Nanobody mutations against integration host factor subunit alpha

Target, from Thermodesulfobacteriota: MRPKTFTKRELARRLHERFGFSERSMYRLVEVLLEEIKTALERGEEVKIVHFGSFRVHYRKPRRGVNPRTGEPMIIPGAKTVLFRAAPTLKASLHAQE

Starting nanobody: QVQLQESGGGLVQAGGSLRLSCAVSGSNFRILIAGWYRQAPGKQREFVASILIFGDIRYRDSVKGRFTISRDNAKNTVYLQMNSLKPEDTAVYYCNALIVVRGSSLTLEEYWGQGTQVTVSS

The predicted pose of the binder on its target:
Amino acid sequence: MRPKTFTKRELARRLHERFGFSERSMYRLVEVLLEEIKTALERGEEVKIVHFGSFRVHYRKPRRGVNPRTGEPMIIPGAKTVLFRAAPTLKASLHAQE
Amino acid sequence: QVQLQESGGGLVQAGGSLRLSCAVSGSNFRILIAGWYRQAPGKQREFVASILIFGDIRYRDSVKGRFTISRDNAKNTVYLQMNSLKPEDTAVYYCNALIVVRGSSLTLEEYWGQGTQVTVSS
């Protein structure tokens, strides 16, 4: 069985079931939260969610490499990535499921 | 540092009214959900009312028509107007909020106040 994808709409439905506000309002709340996270990461700020983990931007420097198609030297351009680090309580929770 | 401070509790006769306030202090925060819960001695904490950042409101069935939740965004304060109070409403009332705080990092966290006692005499 392939893993199920958990979507914003499914999250909104579960929030509706838990808190009773309409699915539309819960979806809108999810989007506000995601926009806050996006904006923070765009500014290079760390996003910390207590008892869950943190997100941070990692900048990979440009470096020398070779063109895989031609074998010729080239500069591999830098890139930004987002790294997640689980909080200790989340790690403990995952192990407890074993 | 965000803190929640309740006020407005006290002793009141059945049929009377009280207005609870929950002042949220700190800097660079947004209140996504705010609400009130209550706990009578020997009972589990129960939901009373909540309000979304967008203005949507929910009430526990037993308080509908008697209680009104509102918020004043300029003062970062959430109110619970309690009318037609009954002895069954006697409890410690807690303010609760889900808050995004922006500082050196962005933090999403649930906050609770210390509680305020409401006692309704018959």

The site on the target has a helical part, including F19, S25, M26, R28, L29, V32, L33, E36, A40 and R43, and a strand running from E46 to I49. Loops contribute G20, F21, E45 and V50. The nanobody's CDR1 and CDR2 face the helical part, while CDR3 reaches from E36 to the strand. Residues are numbered sequentially along each chain, not by an antibody scheme.

All structures and binding outcomes here are computed predictions, not measurements. Mutations are in the nanobody, and each mutant is built on and compared with the reference, the best design up to that point, initially the starting nanobody.

Mutant 1. L to I at position 52, with L to K at position 106, is disfavored by the calculation. In CDR2, I52 touches target F21 and M26 just as leucine does. In CDR3, K106 forms a salt bridge with target E36 but gives up leucine's contact with V47, and the nanobody's R102 loses its salt bridge to E45. The CDR3 changes look the likelier cause, though neither mutation is tested alone here.

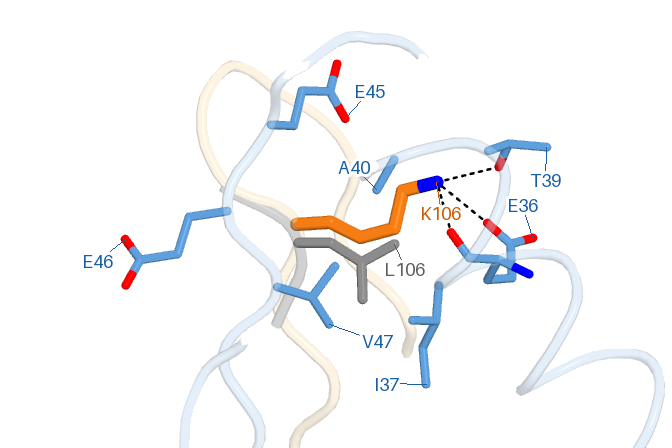
L to K at position 106 near target E36, A40 and V47, with the old side chain gray, the new one orange and target residues blue. Only one of the repeated predictions is pictured each time, with dashes for its possible hydrogen bonds; the text goes by what most predictions agree on, which may be fewer bonds.

Mutant 2. The calculation strongly disfavors L to S at position 52, R to E at position 102 and L to N at position 106 together. It finds no reliable arrangement of the complex, so new contacts cannot be read. Two hydrophobic side chains are gone, and an acid replaces the arginine that pairs with target E36 and E45. Any of these could contribute.

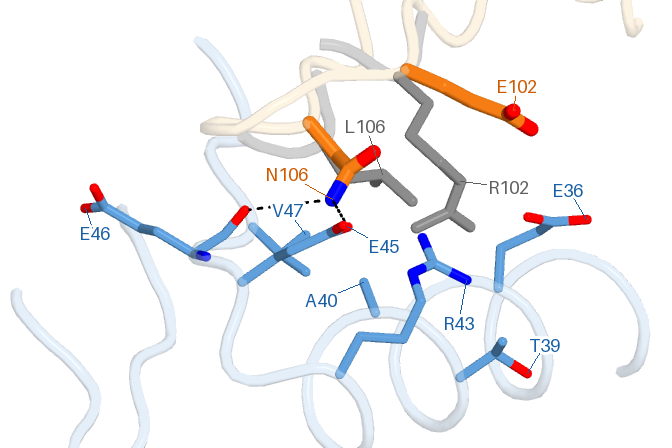
L to N at position 106 and R to E at position 102, with target E36, A40, E45 and V47.

Mutant 3. F to E at position 54 is disfavored. The CDR2 phenylalanine lies against target R28, L29 and V32, whereas glutamate reaches only R28, forming a salt bridge. An exposed ion pair apparently does not repay the loss of hydrophobic contact with the helix.

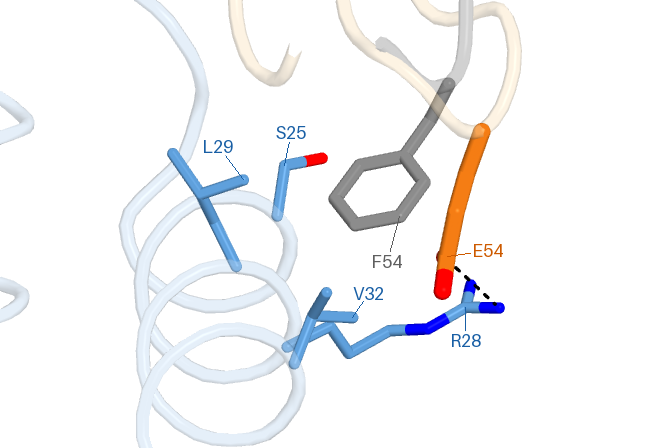
F to E at position 54, with target R28, L29 and V32.

Mutant 4. R to H at position 58 and S to D at position 105 leave the prediction about level. H58 still touches target F21 but loses G20 and the hydrogen bond to the F19 backbone. D105 hydrogen-bonds to the backbone of target E46, at the price of bringing like charges together. The nanobody's L108 also gains contact with I49 and a backbone hydrogen bond to V50. Gains and losses may cancel, and the reference stays.

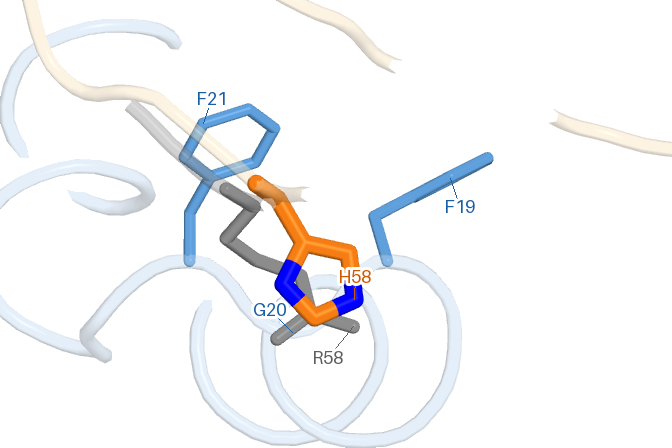
R to H at position 58, with target F19, G20 and F21.

Mutant 5. With L to M at position 32, the calculation shows no clear preference. This CDR1 side chain now extends beyond target L29 to V32 and L33, but touching more of the hydrophobic patch is evidently not enough in itself. Leucine is retained.

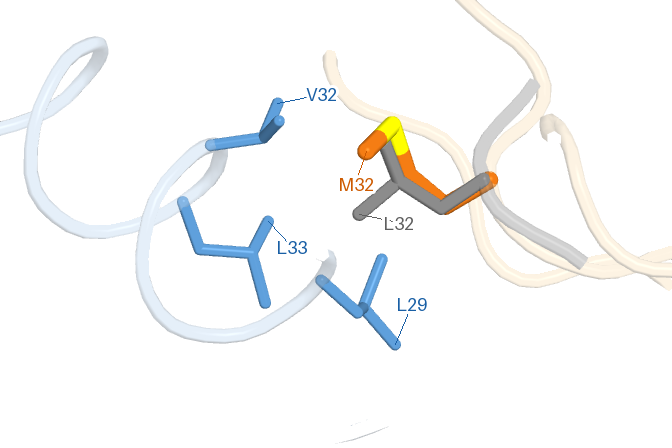
L to M at position 32, with target L29, V32 and L33.

Mutant 6. L to V at position 32 plus L to R at position 106 is neither favored nor disfavored. The new valine touches target L29 and L33. R106 loses target V47 and sits near the positive R43, but forms salt bridges with E36 and E45 and a hydrogen bond to T39. The nanobody's R102 lets go of E45, so one arginine may partly be taking over from the other. Neither mutation is kept.

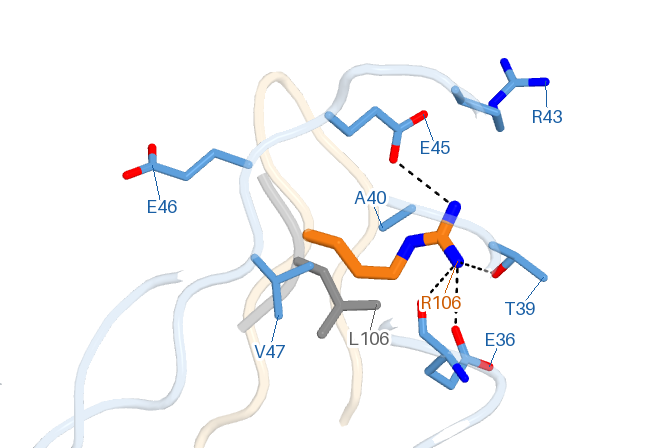
L to R at position 106, with target E36, T39, R43 and E45.

Mutant 7. E to G at position 109 is favored by the calculation and gives the new reference. Glycine all but loses the contact that glutamate makes with target V50. However, the nanobody's L108 now meets I49 and forms a backbone hydrogen bond with V50, and L106 reaches I37. A flexible residue may let CDR3 settle along the target strand. Mutant 4 shows the same L108 contacts without a net gain, so removing a charge beside hydrophobic V50 may also matter.

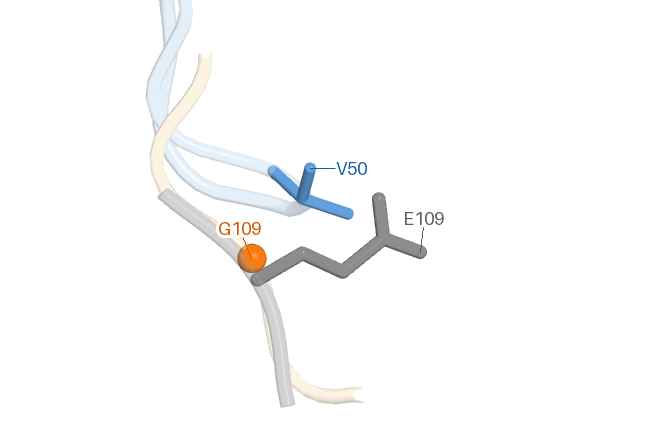
E to G at position 109, with target V50.

Mutant 8. F to A at position 54, R to Q at position 102 and L to I at position 106 are strongly disfavored as a set. A54 only grazes target R28, and neutral Q102 has no salt bridges to E36 or E45. I106 keeps target I37 and V47 but loses E36, A40 and the backbone hydrogen bond to E46. The nanobody's L108 also loses its backbone bond to K48. Contacts thin out on both helix and strand, and no single mutation can be blamed.

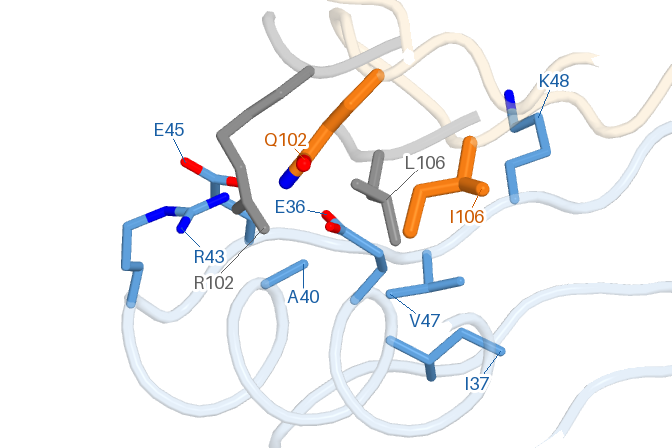
L to I at position 106 and R to Q at position 102, with target E36, A40, E45 and V47.

Mutant 9. The calculation disfavors the combination of L to F at position 52, T to Y at position 107 and G to E at position 109. F52 adds target S25 and L29 to its contacts, but the nanobody's I33 and F54 both lose L29, as if crowded out by the ring. Y107 touches target V50 instead of K48, and L108 loses its backbone bond to K48. E109, which reverses the previous gain, finds no lasting partner.

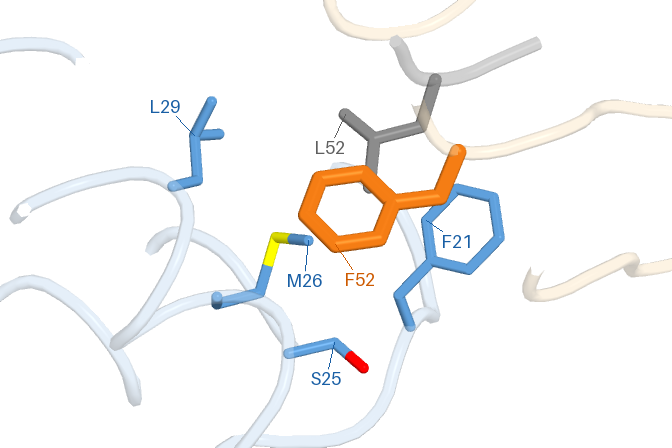
L to F at position 52, with target F21, S25, M26 and L29.

Mutant 10. L to S at position 32, L to Q at position 52 and R to N at position 102 together come out strongly disfavored. S32 scarcely reaches target L29, Q52 keeps F21 but loses M26, and N102 makes no persistent contact. The nanobody's D56 also loses its hydrogen bond to S25. New polar links from nanobody Y37 and E110 to target R18 suggest a shifted pose, and seemingly cannot replace the lost hydrophobic and ionic contacts.

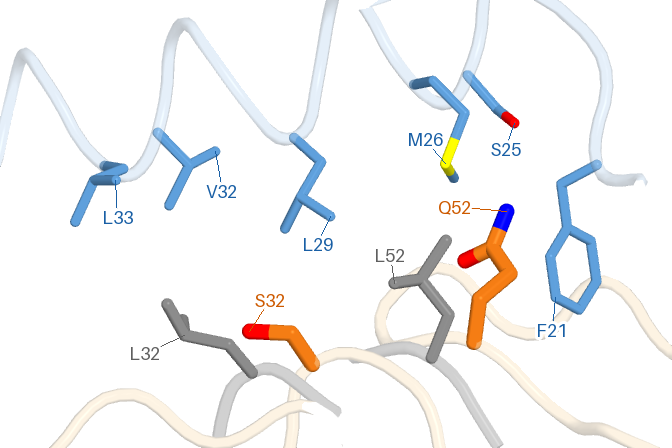
L to Q at position 52 and L to S at position 32, with target F21, M26 and L29.

Mutant 11. L to Y at position 32, with V to I at position 100, is favored, and both are carried forward. Y32 covers target L29, V32 and L33 and hydrogen-bonds to E36. I100 rests against E36, which valine only brushes. The gain comes although R102 loses its salt bridge to E45, L106 loses I37 and L108 loses target L33. Tyrosine plausibly suits a hydrophobic patch with an acidic edge, offering a hydroxyl that methionine lacks, but its share cannot be separated from isoleucine's.

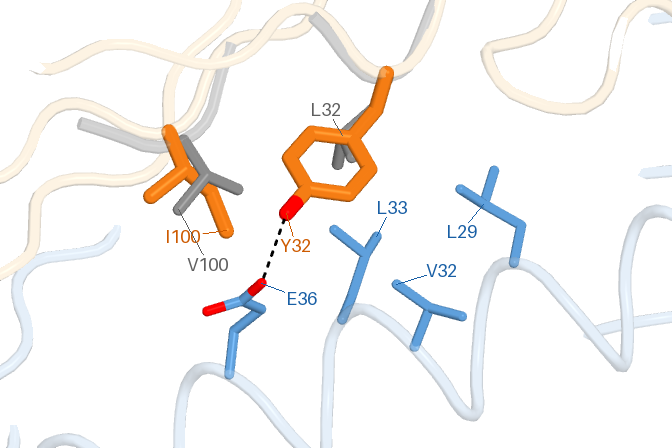
L to Y at position 32 and V to I at position 100, with target L29, V32, L33 and E36.

Mutant 12. R to K at position 102 and S to P at position 105 make little difference to the calculation. K102 preserves the salt bridge to target E36 and is no longer close to R43. P105 touches target E46 and K48, while the nanobody's L106 loses contact with E36. Either basic residue seems able to serve at position 102. The reference is unchanged.

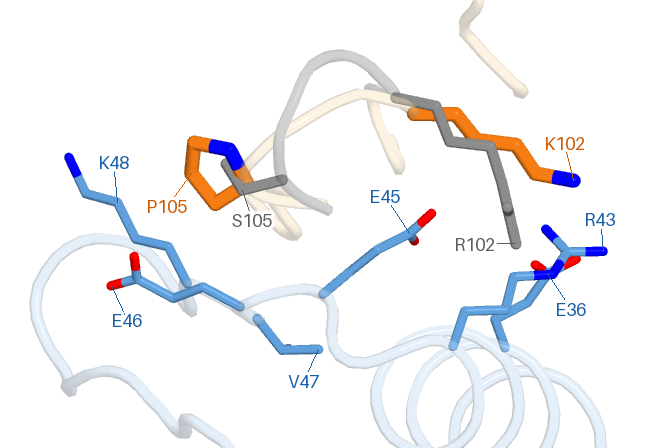
S to P at position 105 and R to K at position 102, with target E36, R43, E46 and K48.

Mutant 13. L to K at position 106, this time alone, is disfavored. The backbone hydrogen bonds to target E46 and K48 survive, and lysine adds a salt bridge to E36 and a hydrogen bond to T39. It also loses V47 and brings its charge near R43. Arginine has the same drawbacks in mutant 6 without a net loss, perhaps because it also reaches E45, or because of the accompanying mutation.

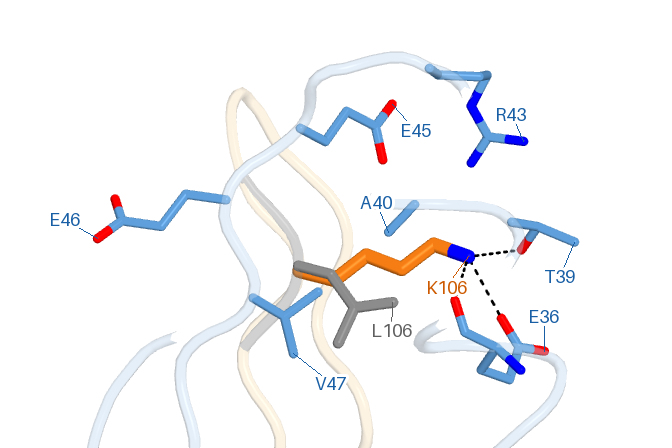
L to K at position 106, with target E36, T39, R43 and V47.

Mutant 14. Pairing F to L at position 54 with R to Y at position 58 is disfavored by the calculation. L54 touches only target R28, leaving L29 and V32. Y58 keeps target G20 and F21 and adds F19, while the nanobody's R30 loses its salt bridge to E36. Any benefit from the tyrosine appears too small to cover the losses.

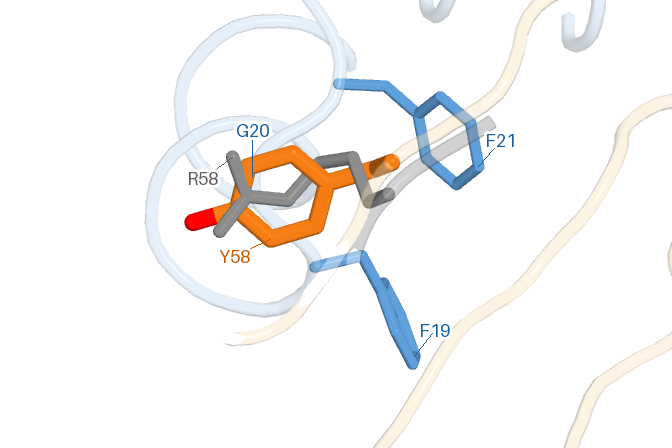
R to Y at position 58, with target F19, G20 and F21.

Mutant 15. The calculation disfavors F to L at position 54 on its own. Leucine again contacts target R28 but not L29 or V32, even as the nanobody's R102 regains its salt bridge to E45. This mutation could therefore account for the previous result. Hydrophobicity alone seems insufficient here, and the reach of the flat aromatic ring probably matters.

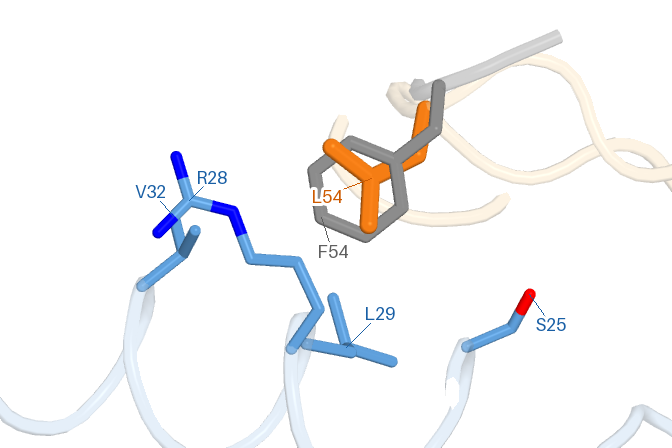
F to L at position 54, with target R28, L29 and V32.

Mutant 16. I to M at position 33, S to I at position 50 and S to T at position 105 are jointly favored, and the reference takes all three. In CDR1, M33 contacts target F19 in place of L29. In CDR2, I50 touches both F19 and F21, where serine touches only F21. T105 stays against target E46, and R102 recovers its salt bridge to E45. Better hydrophobic cover of the two target phenylalanines is the likeliest explanation, though no mutation is isolated.

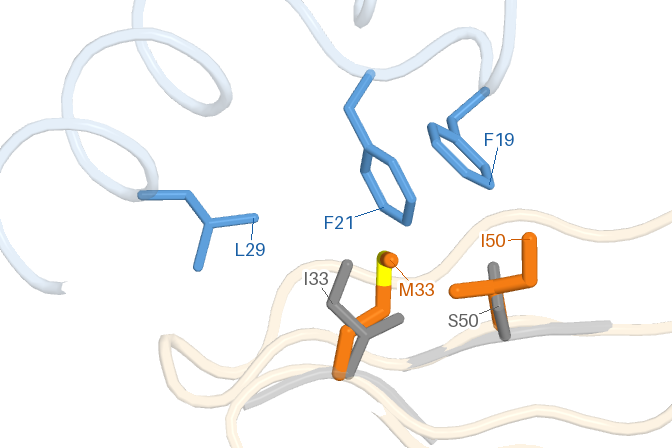
S to I at position 50 and I to M at position 33, with target F19, F21 and L29.

Mutant 17. Y to M at position 32, D to L at position 56 and L to I at position 106 yield a strongly disfavored design. The methionine loses target L29 and the hydrogen bond to E36. L56 still touches target F21 but cannot hydrogen-bond to S25. I106 exchanges target E36 for E45 while holding A40, V47 and the backbone pairing. The lost side-chain hydrogen bonds may matter, as may isoleucine's branched shape.

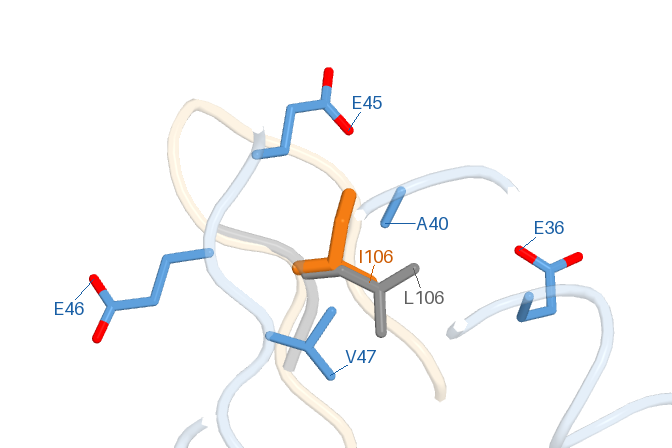
L to I at position 106, with target E36, A40, E45 and V47.

Mutant 18. R to H at position 30 and T to R at position 105 leave the calculation essentially indifferent. R30 only skims target E36 in this reference, so little is lost when histidine makes no stable contact. R105 forms a salt bridge with target E46 but also approaches the positive K48, and the effects may offset. Neither mutation is adopted.

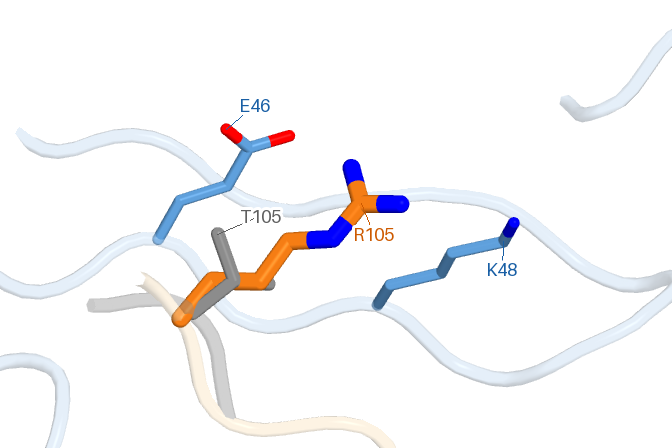
T to R at position 105, with target E46 and K48.

The best design overall is mutant 16, which the calculation strongly favors over the start and models with a confident interface. It carries the mutations from mutants 7, 11 and 16: Y32, M33, I50, I100, T105 and G109.

Final nanobody: QVQLQESGGGLVQAGGSLRLSCAVSGSNFRIYMAGWYRQAPGKQREFVAIILIFGDIRYRDSVKGRFTISRDNAKNTVYLQMNSLKPEDTAVYYCNALIIVRGSTLTLGEYWGQGTQVTVSS

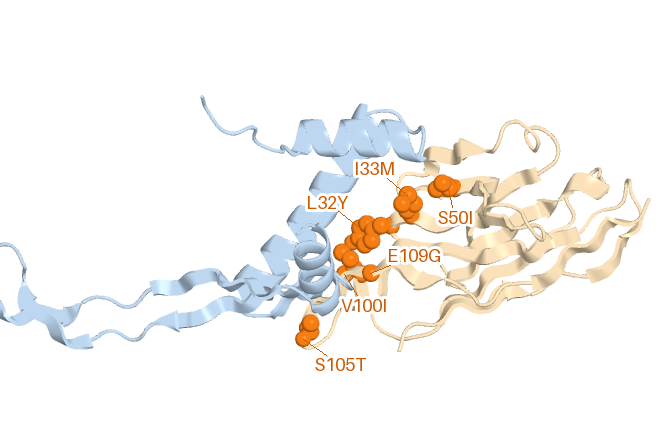
The final complex, with the target pale blue, the nanobody pale orange and side chains that differ from the start as orange spheres.

The predictions favor hydrophobic cover of the target's helical face, with polar partners at its edges. Nanobody position 54 prefers phenylalanine against R28, L29 and V32, over either leucine or glutamate. Tyrosine at 32, introduced with isoleucine at 100, spans the hydrophobic patch and reaches E36. Methionine at 33, isoleucine at 50 and leucine at 52 cover target F19, F21 and M26, while aspartate at 56 hydrogen-bonds to S25.

In CDR3, the predictions favor a positive residue at 102 facing target E36, leucine at 106 against A40 and V47, and glycine over glutamate at 109. Backbone pairing of L106 and L108 with target E46, K48 and V50 holds the loop along the strand. Position 105 appears tolerant of varied side chains.

The changes to avoid are trading hydrophobic contact for a salt bridge with glutamate at 54 or lysine at 106, and shrinking the ring at 54. Replacing L52, removing the positive charge at 102 and putting isoleucine at 106 also warrant caution, though they appear only within disfavored combinations.